User: A cysteine, the first of a closely spaced pair, sits in a loop at the site this antibody Fv faces. The target is a heavy-metal-associated domain-containing protein from Acidobacteriota.

Target sequence: MKAELNISGMHCESCAADIQETLAETAGVSYAQVSYNDRQAIVDFDENTVQQATILKKIQDLGYTATIAGELQSGVGA

Starting Fv: VH: EVQLVESGGGVVQPGGSLRLSCAASGFTFDDEPMSWIRQAPGKGLEWVSGINHNGILTYYRDSVKGRFTISRDNSRKTLYLQMNSLRAEDTAVYYCARSEVEGTTRILFDYWGQGTTVTVSS VL: DIVMTQTPLSLPVTPGEPASISCRSNQDLTNKQGVNLLEWYLQKPGQSPRLLIYKASNRASGVPDRFSGSGAGTDFTLRISRVEAEDVGVYYCMQALKRPYTFGQGTKVDIK

How is the site laid out?

Reply: Target C12 leads into a helix carrying S14, C15, A17 and the acidic D18, E21 and E25. A strand from S30 to V34 and a helical L62 lie nearby. HC and LC mark the binder's heavy and light chains, each numbered sequentially. All structures and binding effects here are computed, with no experimental measurements behind them.

User: HC V101 in CDR-H3 rests against target E13, S14 and A17, and LC K32 in CDR-L1 hydrogen-bonds to the backbone of A24 and V29. Is HC V101R + LC K32N predicted to bind less or more avidly?

Reply: Less avidly, and the variant has no reliable pose. Arginine may crowd the helix, or asparagine may fall short of the backbone that lysine reaches.

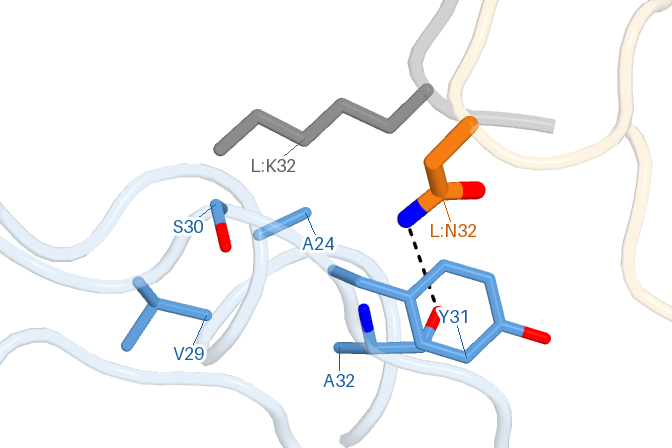
LC K32N is shown near target A24 and V29 to A32, with the old side chain gray, the new one orange and target residues blue. Here and below, any dashes link polar atoms that lie close in one sampled model; the discussion ignores those that don't recur across predictions.

User: HC P33 grazes target S14, HC H53 in CDR-H2 lies against S14 and C15 and hydrogen-bonds to D18, and LC R99 in CDR-L3 forms salt bridges with E21 and E25. Does HC P33D + HC H53Y + LC R99L reduce predicted binding?

Reply: Yes, sharply, and no dependable pose emerges. Losing a positive charge and adding a negative one probably suits this acidic helix poorly, though the bulkier tyrosine may also contribute.

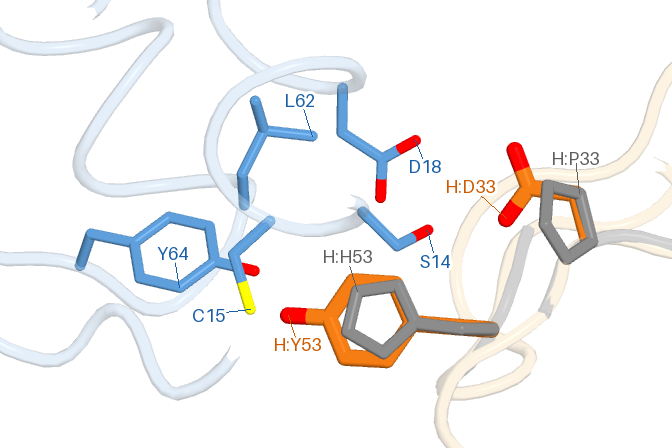
HC H53Y + HC P33D is overlaid on the parent pose near target S14, C15, D18, L62 and Y64.

User: HC R106 in CDR-H3 touches target A17 and pairs with D18 and E21, while LC Q33 hydrogen-bonds to the backbone of target A32. Is the predicted effect of HC R106D + LC Q33L enhancing, neutral or detrimental?

Reply: Strongly detrimental, with the pose unresolved. Aspartate would likely repel the acids that arginine attracts, and leucine's side chain cannot hydrogen-bond.

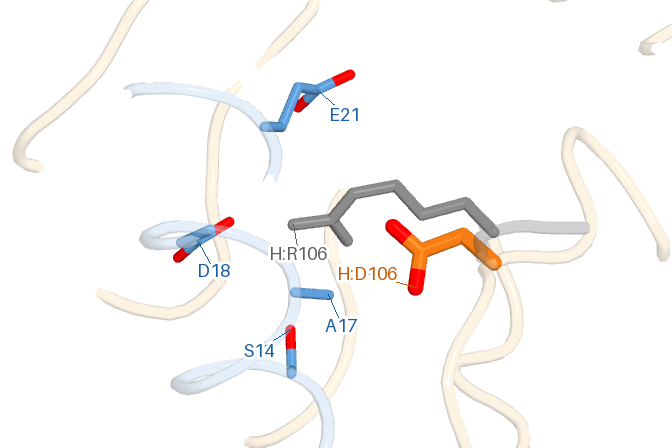
HC R106D is overlaid on the parent pose beside target S14, A17, D18 and E21.

User: HC N52 hydrogen-bonds to target D18, HC G103 skims E13, and LC K32 reaches the backbone of A24 and V29. Is HC N52S + HC G103R + LC K32V expected to bind less or more avidly?

Reply: Less avidly. The shorter serine and valine may miss their partners, but without a trustworthy pose that is conjecture.

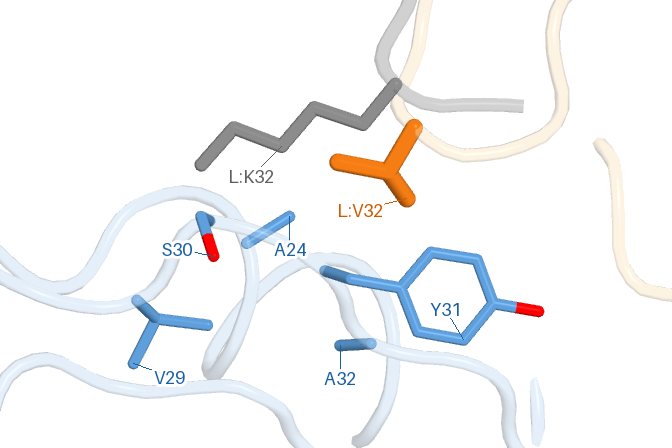
LC K32V appears beside target A24 and V29 to A32.

User: HC E32 in CDR-H1 has no lasting target contact, and LC K32 has those same backbone bonds. Does HC E32K + LC K32L reduce predicted binding?

Reply: No, it increases it, and this becomes the parent sequence. LC L32 settles against target A24, S30 and Y31. LC Q33 gains hydrogen bonds to target Q20 and Q33, and HC L57 now touches D18. Leucine plausibly suits the nonpolar surface of alanine and tyrosine. HC K32 makes no lasting contact, but its charge could help from a distance, so neither replacement gets sole credit.

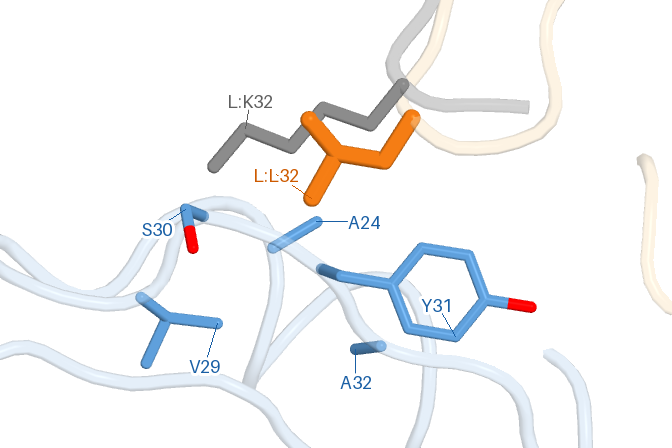
LC K32L is drawn with target A24 and V29 to A32.

User: HC H53 lies against target S14 and C15, and HC L57 against D18 and L62. How would you classify the predicted effect of HC H53Y + HC L57I?

Reply: Strongly detrimental, with no reliable pose. Both variants containing H53Y fare badly, suggesting limited room near the cysteines, although neither tests it alone.

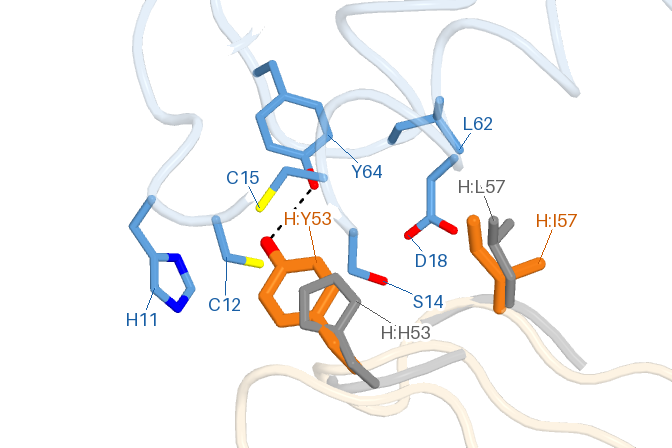
HC H53Y + HC L57I is shown with target H11, C12, S14, C15, D18, L62 and Y64.

User: HC D31 has a backbone hydrogen bond to target S14, HC L57 touches D18 and L62, and HC R106 rests on A17 and E21 while pairing with D18 and E21. Is HC D31E + HC L57V + HC R106Q modelled to bind less or more avidly?

Reply: Less avidly. HC E31 keeps the bond and touches C12, but HC V57 only brushes L62 and HC Q106 hardly reaches E21. Lost salt bridges and thinner packing probably outweigh the added contact.

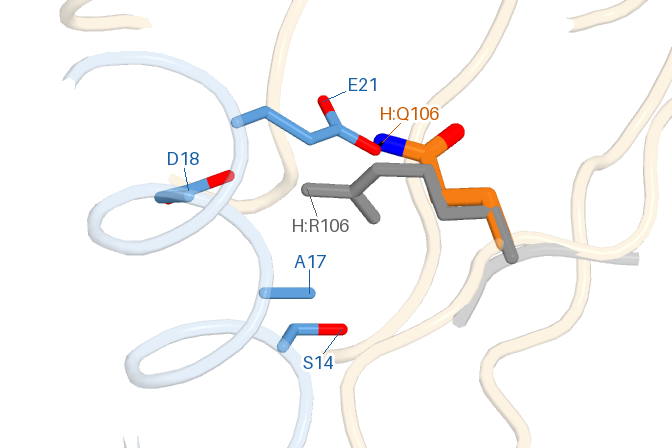
HC R106Q appears with target S14, A17, D18 and E21.

User: HC E100 in CDR-H3 has no persistent contact, while HC R106 bridges target D18 and E21. Does HC E100L + HC R106K reduce predicted binding?

Reply: No, it increases it, and both replacements join the parent sequence. HC K106 pairs with E21 alone, and HC L100 makes no stable contact. HC T104 gains packing against Q20, while HC V101 loses A17. These contacts do not clearly explain the gain; removing a negative charge near an acidic target may help.

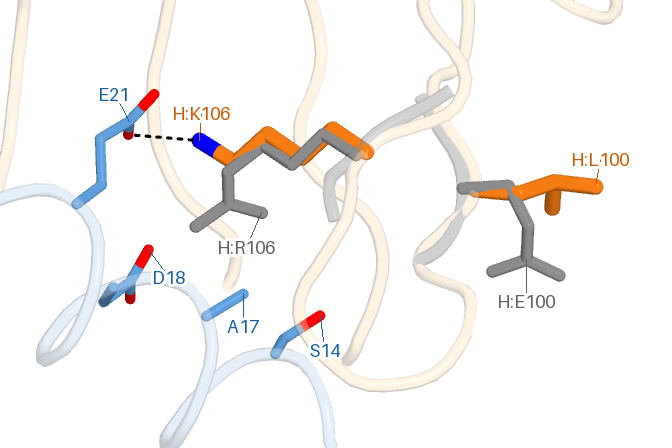
HC R106K + HC E100L is drawn near target S14, A17, D18 and E21.

User: HC N52 packs against and hydrogen-bonds to target D18, HC Y59 grazes E21, and HC T104 touches A16, A17 and Q20, hydrogen-bonding to Q20. Is HC N52S + HC Y59I + HC T104S predicted to be enhancing, neutral or detrimental?

Reply: Detrimental. HC S52 scarcely reaches D18, HC I59 loses contact, and HC S104 retains A16 and bonds to the V34 backbone. HC L57 also leaves D18. New packing by HC I56, HC V101 and LC R99 apparently cannot offset the looser hold on D18 and Q20.

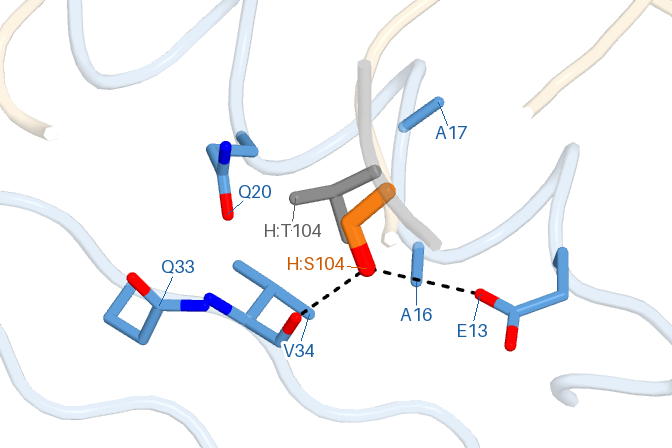
HC T104S is shown among target E13, A16, A17, Q20, Q33 and V34.

User: HC N54 skims target Y64, LC L32 rests on A24 and Y31, and LC R99 pairs with E21 and E25. Is HC N54P + LC L32I + LC R99F predicted to bind less or more avidly?

Reply: Far less avidly. LC F99 touches E21 but cannot form salt bridges, the likeliest cost. LC I32 shifts to target Y31 and A32, and HC P54 grazes D18. HC H53 gains C12 packing and a bond to S14, while HC D31 loses its S14 bond.

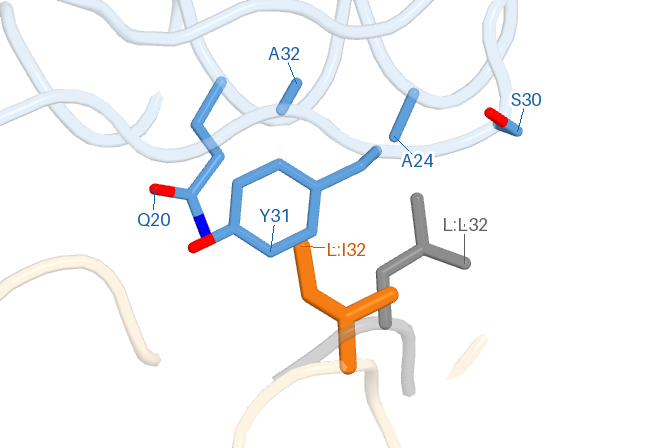
LC L32I appears with target Q20, A24, S30, Y31 and A32.

User: HC L57 touches target D18 and L62, HC K106 pairs with E21, and LC Y101 brushes E21. Does HC L57V + HC K106S + LC Y101S reduce predicted binding?

Reply: Yes, greatly, leaving no dependable pose. Every side chain shrinks and the lysine's charge disappears, so both packing and attraction probably suffer.

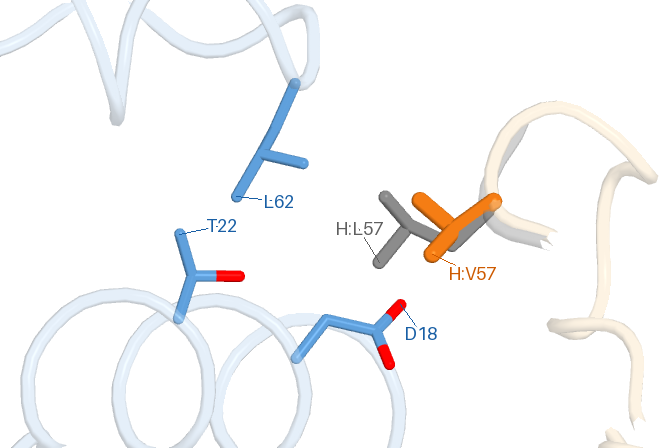
HC L57V is overlaid on the parent pose near target D18, T22 and L62.

User: HC N52 hydrogen-bonds to target D18, and HC E102 just reaches E13. How would you classify the predicted effect of HC N52K + HC E102Y?

Reply: Strongly detrimental. HC K52 forms salt bridges with D18 and E21, while HC Y102 has no lasting contact and HC L57 loses D18. The contacts leave so large a drop unexplained. Perhaps lysine is too long here, or costly to bury.

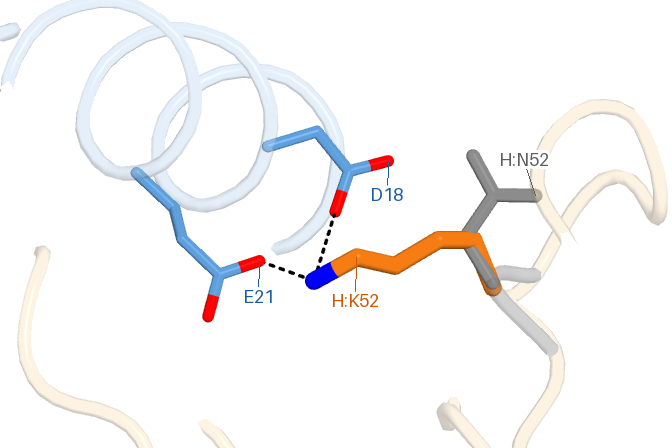
HC N52K is drawn beside target D18 and E21.

User: HC N52 sits against target D18, and HC V101 against E13 and S14. Is HC N52Y + HC V101L expected to bind less or more avidly?

Reply: Far less avidly, with the pose uncertain. Both replacements add bulk against the helix and may prevent a close approach.

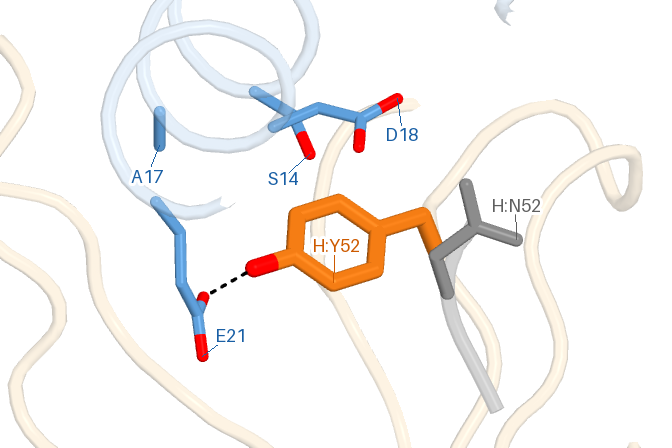
HC N52Y is shown with target S14, A17, D18 and E21.

User: HC P33 grazes target S14, HC T58 has no stable contact, and HC G103 has a backbone hydrogen bond to E13. Does HC P33F + HC T58I + HC G103R reduce predicted binding?

Reply: No, it increases it greatly, making this the parent sequence. None of the new side chains holds a steady target contact. Instead, HC I56 gains L62, HC V101 regains A17, and HC T104 trades a hydrogen bond to Q20 for one to the V34 backbone. Altered loop shape or added positive charge might be responsible. G103R also appears in an earlier losing variant, so its own contribution is unclear.

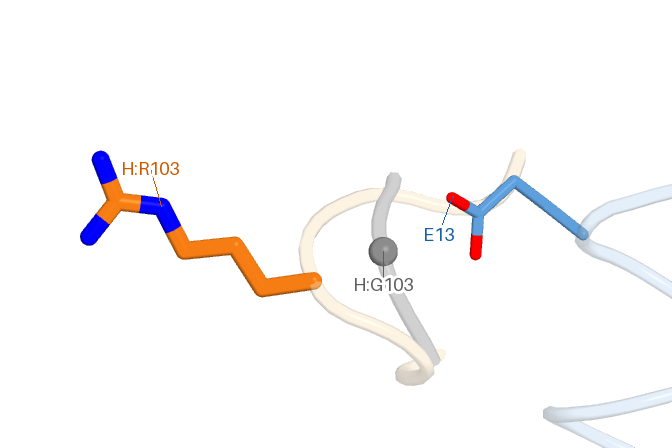
HC G103R appears near target E13.

User: HC N52 hydrogen-bonds to target D18, and LC R99 pairs with E21 and E25. Is HC N52I + LC R99Q predicted to be enhancing, neutral or detrimental?

Reply: Strongly detrimental, with no reliable pose. Isoleucine lacks a side-chain hydrogen-bond donor and glutamine lacks charge, probably leaving the target's acids poorly partnered.

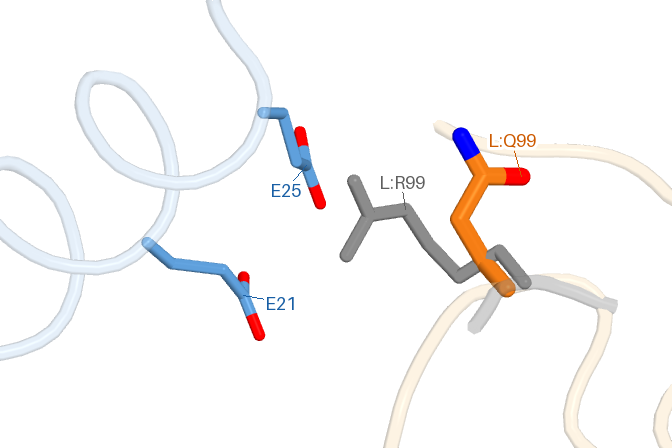
LC R99Q is overlaid on the parent pose beside target E21 and E25.

User: Which design is best overall, and what does this target want?

Reply: The best carries HC E32K + P33F + T58I + E100L + G103R + R106K with LC K32L. It is predicted to bind far better than the start, with a confidently modelled interface.

Final Fv: VH: EVQLVESGGGVVQPGGSLRLSCAASGFTFDDKFMSWIRQAPGKGLEWVSGINHNGILIYYRDSVKGRFTISRDNSRKTLYLQMNSLRAEDTAVYYCARSLVERTTKILFDYWGQGTTVTVSS VL: DIVMTQTPLSLPVTPGEPASISCRSNQDLTNLQGVNLLEWYLQKPGQSPRLLIYKASNRASGVPDRFSGSGAGTDFTLRISRVEAEDVGVYYCMQALKRPYTFGQGTKVDIK

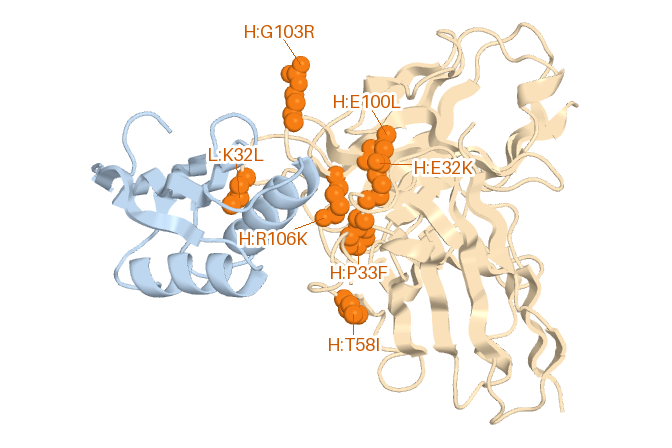
The final complex shows the target pale blue, the binder pale orange and side chains differing from the start as orange spheres.

The predictions favor well-placed partners for the acidic helix: arginine at LC 99 for target E21 and E25, lysine or arginine at HC 106 for E21, and asparagine at HC 52 for D18. Near the cysteines they favor keeping HC H53 and the HC D31 backbone bond to S14.

Around this core, they favor nonpolar packing by HC I56 and L57 on target L62, HC V101 on E13, S14 and A17, and LC L32 on A24, S30 and Y31. HC T104 and LC Q33 supply hydrogen bonds to Q20 and the strand backbone.

They disfavor removing the positive charge at HC 106 or LC 99, replacing HC N52, enlarging HC H53 or V101, and shortening HC L57. Every improving variant makes the binder more positive, but the variant with HC N52K shows that added charge is not enough. Because replacements always come in groups, each single-position preference remains an inference.